The target is the small subunit of acetolactate synthase, the regulatory part of an enzyme in branched-chain amino acid synthesis. The sequence used here may cover only one domain.

Target sequence: MSRHVLSVLVENEPGVLSRISGLFSGRGFNIESLNVGPTLERDVSLMTISTSAPEVIIEQIIKQLRKLVTVIKVVDMNEHKAVEREMVLVKVSAMDTSRAEILRIVDIFRCKVVDVAADELTIEATGNRDKVGAIIDLLRRFGIKEIARTGTVALKRSMQ

The starting binder is an 82-residue minibinder: SDEADAEALRAAAARINEKKFAEWLEKQKEKFSPEEIERMKAIYEAIKAGDAKRLDEIVEEEYKEDPDGTSTLAVYQFIMSQ

In silico complex, binder last:
């Protein structure tokens, strides 16, 4: 069992997401996160899929993805140096007694306050998996009311 | 304010002893580079001294090379877990 991040370049057609997710569910493995967005080519999107599975299962999934007509390219980002990022929005209870401490966390970790109310703050954090997880952990003791995560997006690092 | 931040940091550091930090830091060598470990030491010392200006300088230097603030984050997680 290891976590893999797959980058899948696809043509934008109805049903492509359903077919891709089916390869995981058909083998009894869950997609832990999915990010999808357009590329510079309007009819082409990049999917970033994170999942945990045995290496042999990942290899089988990659082979099946490459057989799909709408799949242009599949990259296992674990085989490369990659930039991996995630953005999270966290709504936290922010009473008068805790607000300053929350704002210090926001400041020191270069997060952003994107919404303010009398008893709560909404915080945007962006980073790798460890940073996002740690920010959530640091904020947990104030009371997290809501959380929304984009999931991982990844690109190969530039060759230097 | 910066003064209130400094007092909060000193109070947090006073709740941990140096032996617990040293033991924790030794374990971090399994996951982090020597440079990251050295930064963790400097961050802890700034927090212990209540030196908010020094802490902000270390964090800014880290951010220039590591936008996720790996060393800063690790130390804060350790302190808050105590």
């Amino acid at each position: 069992m290891s976590r893999h991040v797959l980058s899948v370049l696809v043509e934008n057609e109805p049903g492509v997401l359903s077919r891709i997710s089916g390869l995981f569910s058909g083998r009894g493995f869950n997609i832990e996160s999915l990010n999808v967005g357009p590329t510079l080519e309007r009819d082409v999107s990049l999917m970033t899929i994170s999942t945990s599975a045995p290496e042999v299962i990942i290899e089988q999934i990659i082979k099946q993805l490459r057989k799909l007509v709408t799949v242009i390219k599949v990259v296992d980002m674990n085989e490369h140096k990659a930039v991996e990022r995630e953005m999270v929005l966290v709504k936290v209870s922010a009473m008068d007694t805790s607000r300053a401490e929350i704002l210090r966390i926001v400041d020191i970790f270069r997060c952003k306050v994107v919404d303010v109310a009398a008893d709560e703050l909404t915080i945007e954090a962006t980073g790798n998996r460890d940073k996002v997880g740690a920010i959530i952990d640091l904020l947990r003791r104030f009371g997290i009311k809501e959380i929304a995560r984009t999931g991982t997006v990844a690109l190969k690092r530039s060759m230097q | 304010s910066d003064e209130a931040d400094a007092e909060a940091l000193r109070a947090a550091a006073a709740r941990i002893n140096e032996k617990k930090f040293a033991e924790w830091l030794e374990k971090q060598k399994e996951k982090f580079s020597p440079e990251e470990i050295e930064r963790m030491k400097a961050i802890y010392e700034a927090i212990k001294a209540g030196d908010a200006k020094r802490l902000d300088e270390i964090v800014e230097e880290e951010y220039k090379e590591d936008p996720d603030g790996t060393s800063t984050l690790a130390v804060y997680q350790f302190i808050m877990s105590q």

The site on the target is mostly helical. Ile108, Phe109, Ala134 and Leu138 form a hydrophobic patch, bordered by charged and polar residues including Arg85, Glu101, Arg104, Arg110, Asn128 and Lys131. The binder meets it with helices 1, 4 and 5 and the loop between the last two.

All structures and outcomes here come from computation, and none has been measured experimentally. Each mutant is made from, and compared with, the best design so far, which I call the working design.

## Mutant 1: Leu55Glu

As a result of Leu55Glu, predicted affinity decreases. Leu55, in the binder's helix 4, lies against the target's Ile108. Glutamate gives up that contact and forms a salt bridge with the target's Arg104 instead. The binder's Asp5 and Asp56 already pair with that arginine, so another acid probably adds too little to pay for the lost hydrophobic packing. Leucine stays.

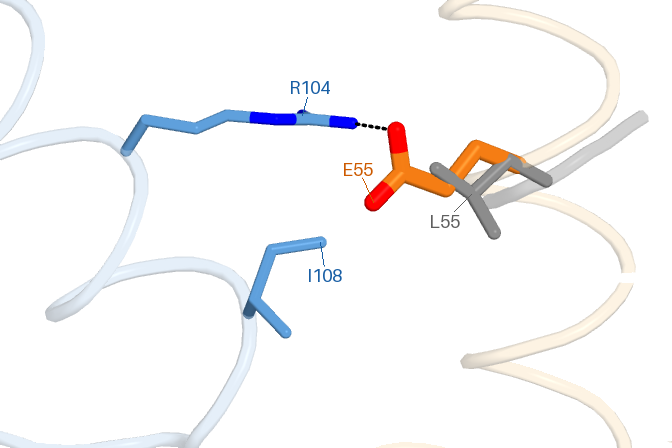
Leu55Glu beside the target's Arg104 and Ile108, with the old side chain in gray, the new one in orange and target residues in blue. Only one of the repeated predictions is pictured each time, with dashes for its possible hydrogen bonds; the description keeps to bonds found in a majority of the models.

## Mutant 2: Tyr76Leu

According to the prediction, Tyr76Leu makes the binder worse at holding the target. Tyr76, in helix 5, covers the target's Ile108 and Phe109. The mutant cannot be placed reliably, so its new contacts are unknown. Leucine is hydrophobic too, but it may lack the reach and flat face needed to span both residues. Tyrosine is kept.

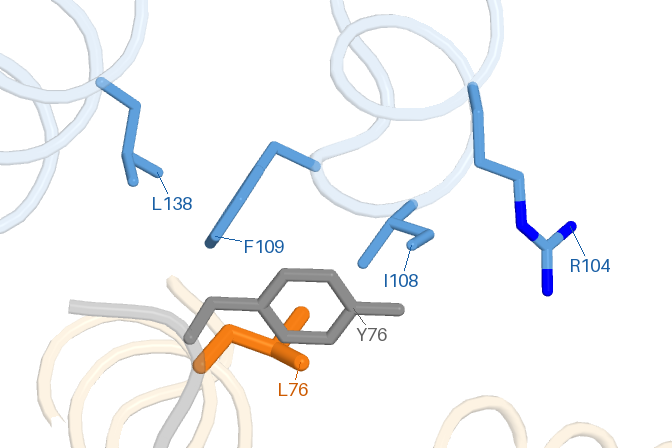
Tyr76Leu with the target's Arg104, Ile108, Phe109 and Leu138.

## Mutant 3: Tyr63Arg

Provided Tyr63Arg is present, the binder's hold on the target is expected to loosen sharply. Tyr63, in helix 4, rests against the target's Arg110, and aromatic rings make good partners for arginine's flat, positive tip. The mutant has no dependable binding pose, plausibly because it replaces that ring with a repelling positive charge. It is discarded.

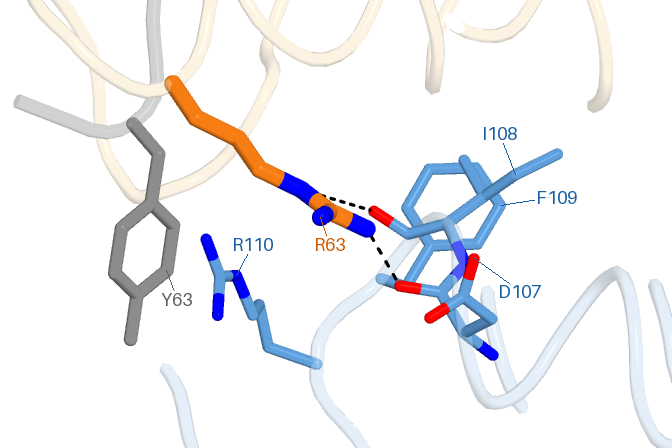
Tyr63Arg with the target's Asp107, Ile108, Phe109 and Arg110.

## Mutant 4: Ala11Lys

With Ala11Lys, computed affinity holds about level. At this helix 1 position, neither alanine nor lysine makes lasting contact with the target, which fits the lack of effect. The working design is unchanged.

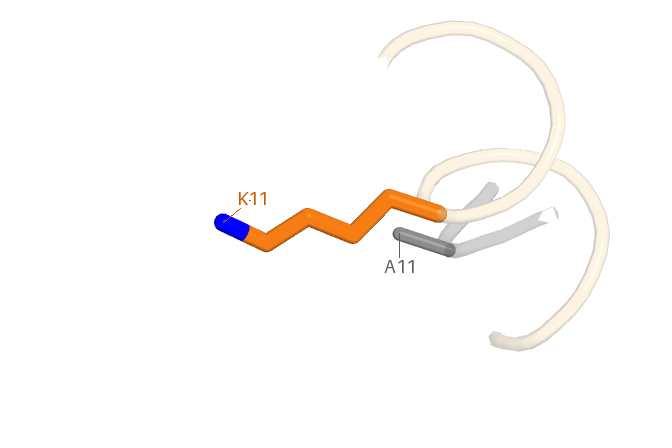
Ala11Lys, with no target residue near enough to draw.

## Mutant 5: Leu73His

The prediction is that Leu73His makes the binder much worse at holding the target. Leu73, in helix 5, nestles among the target's Phe109, Lys131 and Ala134. With histidine there is no trustworthy model of the complex. A rigid, polar ring likely fits poorly in a space lined by a phenyl ring, a methyl group and lysine's carbon chain. Leucine stays.

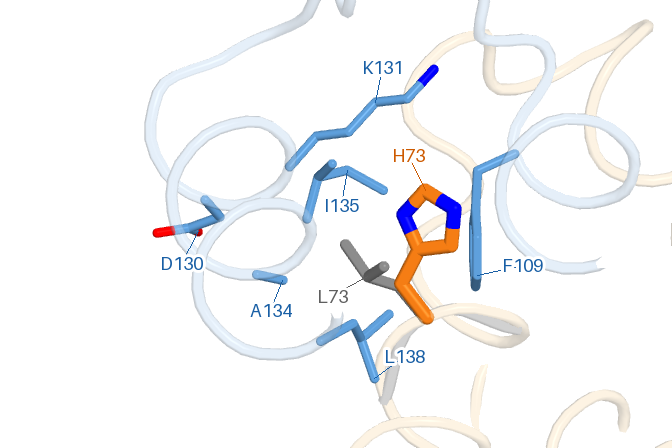
Leu73His, overlaid on the earlier design's pose, with the target's Phe109, Asp130, Lys131, Ala134, Ile135 and Leu138.

## Mutant 6: Gly69Gln

With Gly69Gln in place, the binder's hold is predicted to tighten. Gly69, in the loop, has no side chain and no consistent contact with the target. Glutamine reaches across, lies against the target's Phe109, and hydrogen bonds to Lys131 and the backbone of Ile108. An amide can both donate and accept hydrogen bonds, which seems to suit this polar edge of the hydrophobic patch. This becomes the working design.

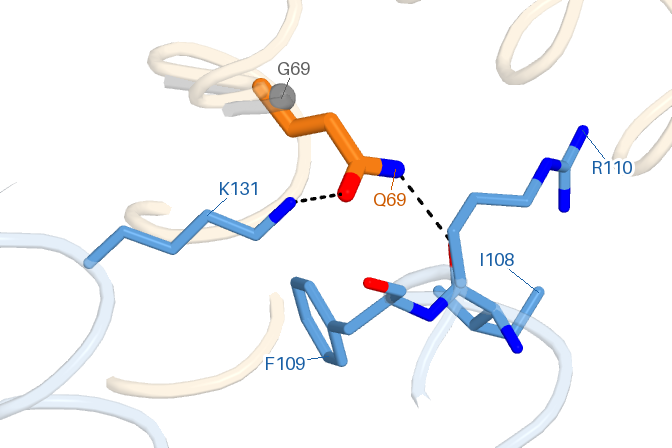
Gly69Gln with the target's Ile108, Phe109, Arg110 and Lys131.

## Mutant 7: Met80Asn

As a result of Met80Asn, modelled affinity increases. In the working design, Met80 sits near the end of helix 5 against the target's Leu138 and Arg141. Asparagine loses Arg141 but still touches Leu138, and it adds a hydrogen bond to the backbone of the target's Asp137. A short polar side chain may suit this rim better than a long, flexible hydrophobic one. Asn80 is carried forward.

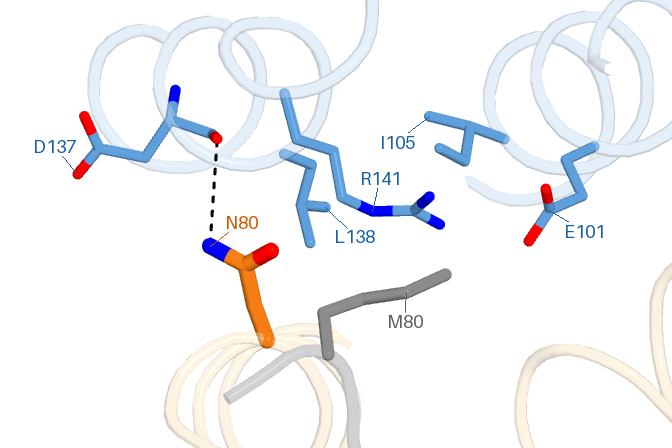
Met80Asn with the target's Glu101, Ile105, Asp137, Leu138 and Arg141.

## Mutant 8: Ala11Lys

On the updated working design, Ala11Lys leaves the binder no better or worse at holding the target, according to the prediction. Ala11 now touches the target's Glu101. Lysine keeps that contact, adds a salt bridge to it, and hydrogen bonds to the backbone of the target's Thr97. These bonds bring no clear gain, perhaps because water competes for them and pinning down a flexible lysine has a cost. Alanine stays.

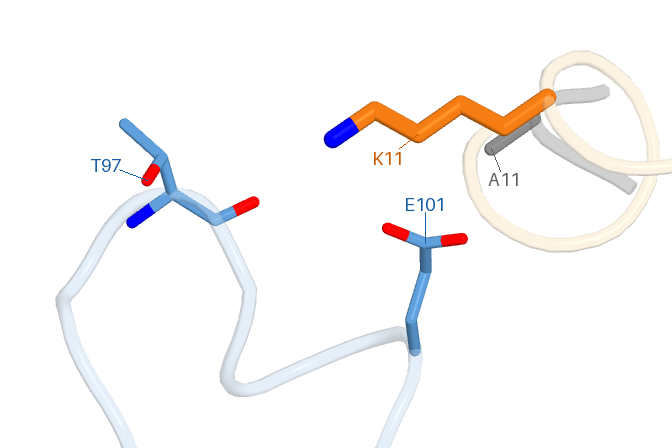
Ala11Lys with the target's Thr97 and Glu101.

## Mutant 9: Arg15Phe and Asp68Glu

Provided Arg15Phe and Asp68Glu are both present, the predicted hold loosens greatly. Arg15, in helix 1, sits near the like charge of the target's Arg141. Asp68, in the loop, forms a salt bridge with the target's Arg85 and hydrogen bonds to both the side chain and backbone of Asn128.

The mutant's placement is too uncertain to read contacts from. Glutamate's extra length could upset the loop's bonds, or phenylalanine could cause trouble in helix 1, and this pairing cannot separate the two. Neither is kept.

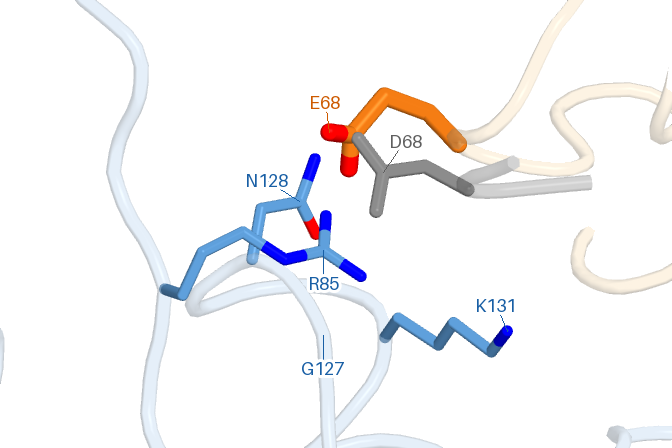
Asp68Glu, overlaid on the earlier design's pose, with the target's Arg85, Gly127, Asn128 and Lys131.

## Mutant 10: Gln69Ser and Tyr76Met

As a result of Gln69Ser and Tyr76Met, predicted affinity falls steeply. No reliable pose emerges. Serine is probably too short to reproduce the loop glutamine's bonds to the target's Ile108 and Lys131. Methionine removes the helix 5 ring that by now covers the target's Leu138 as well as Ile108 and Phe109. Either change or both could be responsible, and both are dropped.

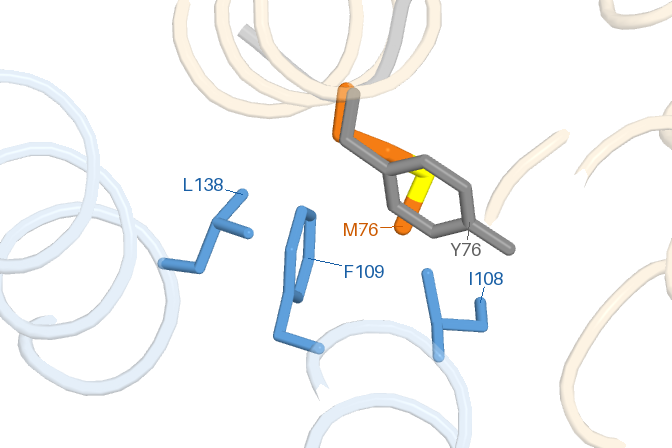
Tyr76Met with the target's Ile108, Phe109 and Leu138.

## Mutant 11: Leu73Asp

According to the prediction, Leu73Asp makes the binder far worse at holding the target. As with histidine, the model cannot settle on a bound arrangement. The target's Lys131 is close by, but aspartate would also put a charge against Phe109 and Ala134, where leucine packs. Together, the two variants suggest that this position needs a nonpolar side chain. Leu73 remains.

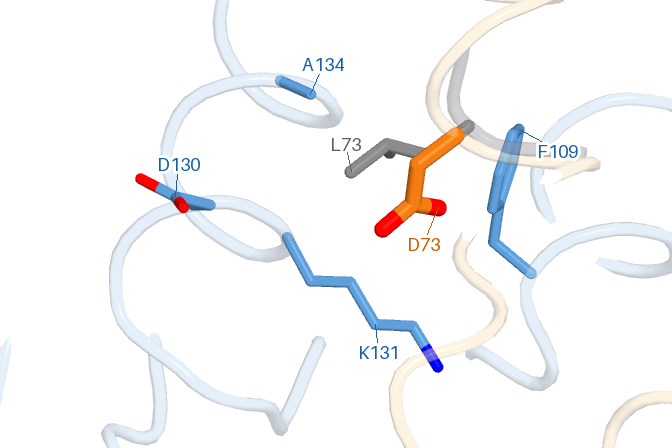
Leu73Asp, overlaid on the earlier design's pose, with the target's Phe109, Asp130, Lys131 and Ala134.

## Mutant 12: Asp2Pro and Ala12Leu

Provided Asp2Pro and Ala12Leu are present, the binder's hold is expected to tighten. Both lie in helix 1, and neither position stays in contact with the target before or after, so contacts do not explain the gain. Proline is often comfortable at the start of a helix, and leucine might improve the binder's own packing, but these are guesses. Both enter the working design, with neither credited individually.

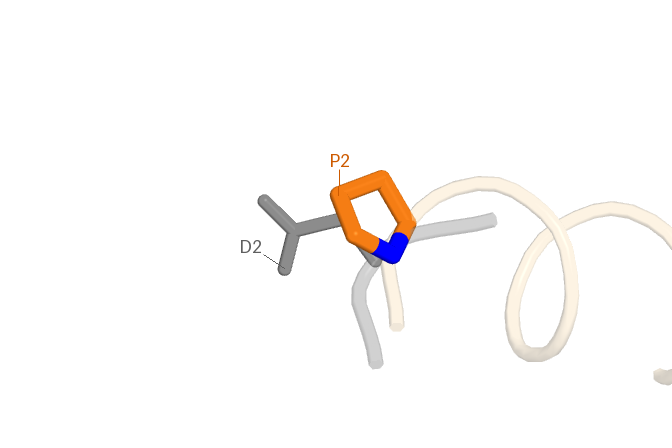
Asp2Pro, with no target residue within drawing range.

## Mutant 13: Gln69Phe

With Gln69Phe, computed affinity drops a long way. Phenylalanine presses against the target's Phe109, Arg110 and Lys131, but cannot make glutamine's hydrogen bonds to Lys131 and the Ile108 backbone. Elsewhere in the loop, the binder's Pro67 loses its backbone hydrogen bond to Lys131, while Asp68 comes to rest against that lysine. The ring apparently disturbs the loop, and its packing does not replace the polar bonds. Glutamine stays.

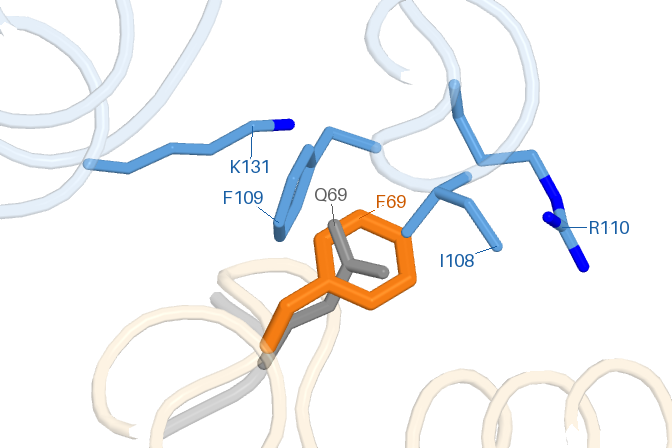
Gln69Phe with the target's Ile108, Phe109, Arg110 and Lys131.

## Mutant 14: Glu60Trp

In the prediction, Glu60Trp makes the binder worse at holding the target. Glu60, in helix 4, forms a salt bridge with the target's Arg110, whereas tryptophan only leans on it. The binder's Tyr63 already offers that arginine a ring, so the negative charge is probably more useful here. Glutamate is kept.

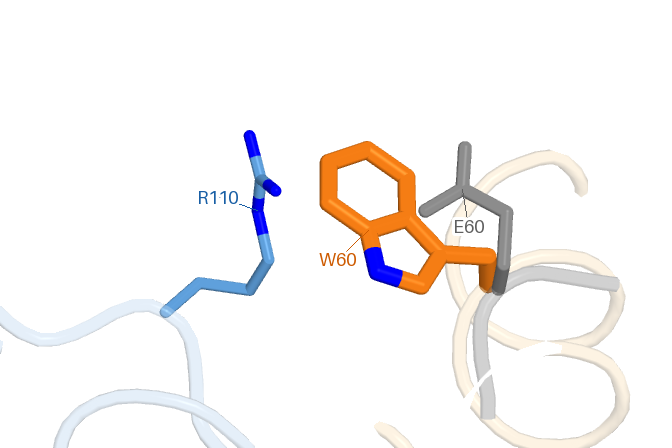
Glu60Trp with the target's Arg110.

## Mutant 15: Ala52Trp

With Ala52Trp present, the modelled hold tightens. Ala52, in helix 4, meets the target's Arg104 through a backbone hydrogen bond. Tryptophan trades that for side-chain packing on both Arg104 and Ile108, and its broad ring is well suited to a spot where arginine adjoins a hydrophobic residue.

The rest of the interface shifts too. The binder's Asp56 moves its salt bridge from the target's Arg104 to Arg110, to which its backbone also hydrogen bonds. The binder's Arg15 is no longer close to the target's Arg141, and Tyr76 loses touch with the target's Leu138. The gain may reflect this rearrangement as well as the ring itself. Trp52 joins the working design.

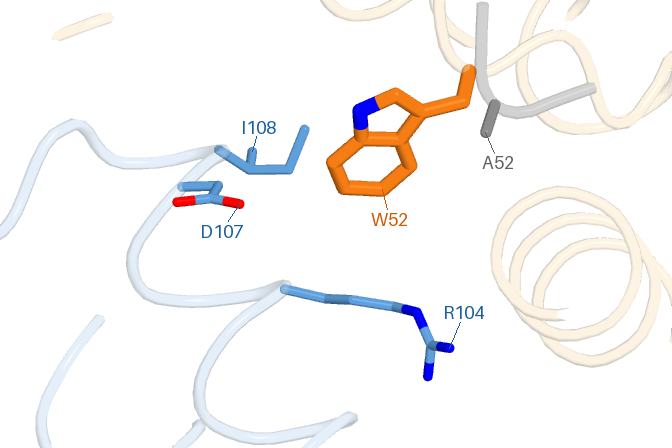
Ala52Trp with the target's Arg104, Asp107 and Ile108.

## Mutant 16: Asp5Ala

As a result of Asp5Ala, predicted affinity decreases sharply. Asp5, in helix 1, forms a salt bridge with the target's Arg104, while alanine merely grazes Ala100 and Arg104. The binder's Ala8 also loses Arg104, and Trp52 loses both Arg104 and Ile108. Asp56 returns to Arg104 and Tyr76 regains the target's Leu138, without making up the loss. Asp5 seems to hold the arginine where other binder residues can pack around it, and it stays.

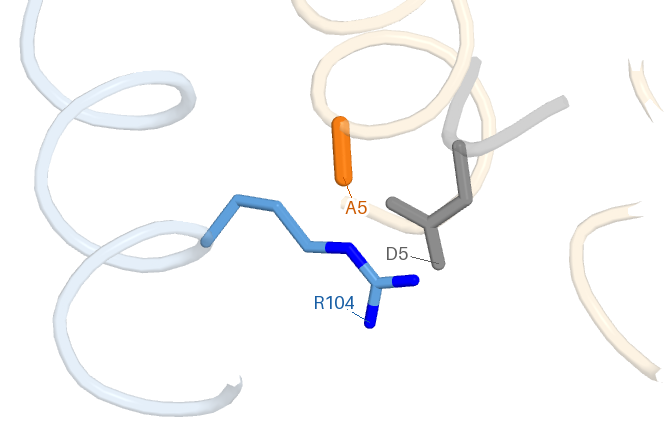
Asp5Ala with the target's Arg104.

## Mutant 17: Ala8Met

According to the prediction, Ala8Met makes the binder much worse at holding the target. Both side chains at this helix 1 position lie against the target's Arg104, so the contacts do not account for the drop. Methionine may crowd an arginine already flanked by the binder's Asp5 and Trp52. Alanine is retained.

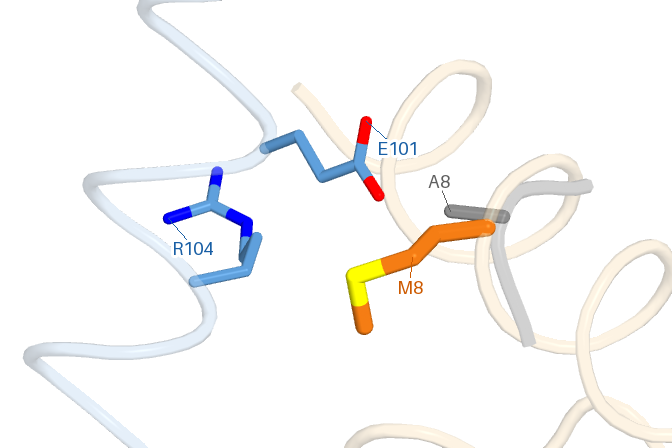
Ala8Met with the target's Glu101 and Arg104.

## Mutant 18: Asp68Pro

Provided Asp68Pro is present, the binder's hold is expected to loosen severely. The complex can no longer be modelled with confidence. Proline cannot supply aspartate's salt bridge to the target's Arg85 or its side-chain hydrogen bonding, and it restricts the loop's backbone. Since the double mutant containing Glu68 also fares badly, the loop may need both aspartate's charge and its short reach, though only proline is tested alone. Asp68 stays.

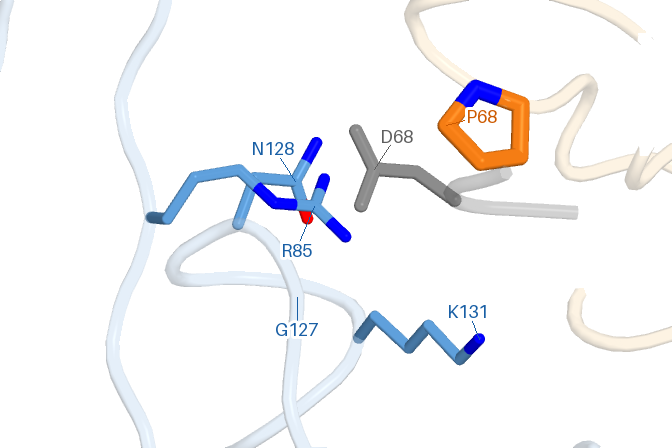
Asp68Pro, overlaid on the earlier design's pose, with the target's Arg85, Gly127, Asn128 and Lys131.

## The final design

The best design overall is mutant 15, which carries Asp2Pro, Ala12Leu, Ala52Trp, Gly69Gln and Met80Asn. It is predicted to bind far better than the starting binder, with a confidently modelled interface.

Final sequence: SPEADAEALRALAARINEKKFAEWLEKQKEKFSPEEIERMKAIYEAIKAGDWKRLDEIVEEEYKEDPDQTSTLAVYQFINSQ

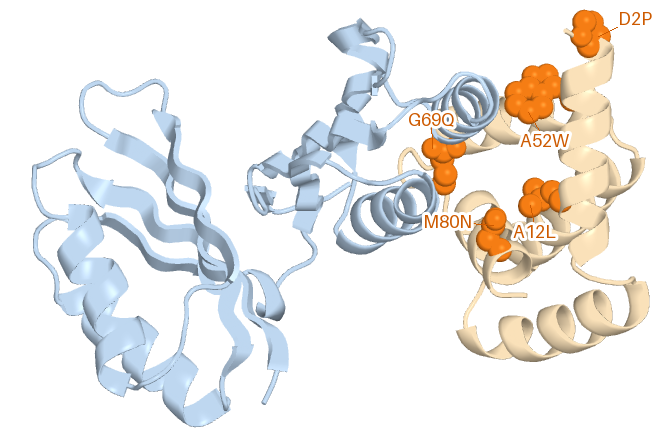
The whole final complex, with the target in pale blue, the binder in pale orange and the side chains that differ from the start as orange spheres.

## What this target wants

The predictions favor hydrophobic cover over the target's Ile108, Phe109 and Ala134. On the binder, that means Leu55, a nonpolar Leu73, and large aromatics at Trp52 and Tyr76. Val59, Thr72 and Gln77 also touch this patch but are untested.

Around the patch, they favor acids facing the target's arginines: the binder's Asp5 for Arg104, Asp56 and Glu60 for Arg110, and Asp68 for Arg85. The ring of the binder's Tyr63 complements Arg110, and a small Ala8 suits the space beside Arg104. Amides do well at the edges, with the binder's Gln69 bonding to the target's Lys131 and Ile108 backbone, and Asn80 resting on Leu138.

The predictions argue against polar or charged side chains at binder position 73, an acid at 55, a positive charge at 63, bulk at 8, and proline at 68. They also disfavor removing the acid at 5 or trading the polar bonds at 60 and 69 for aromatic packing. Extra contacts alone are no guarantee, as the salt bridge from a lysine at binder position 11 leaves predicted affinity about where it was.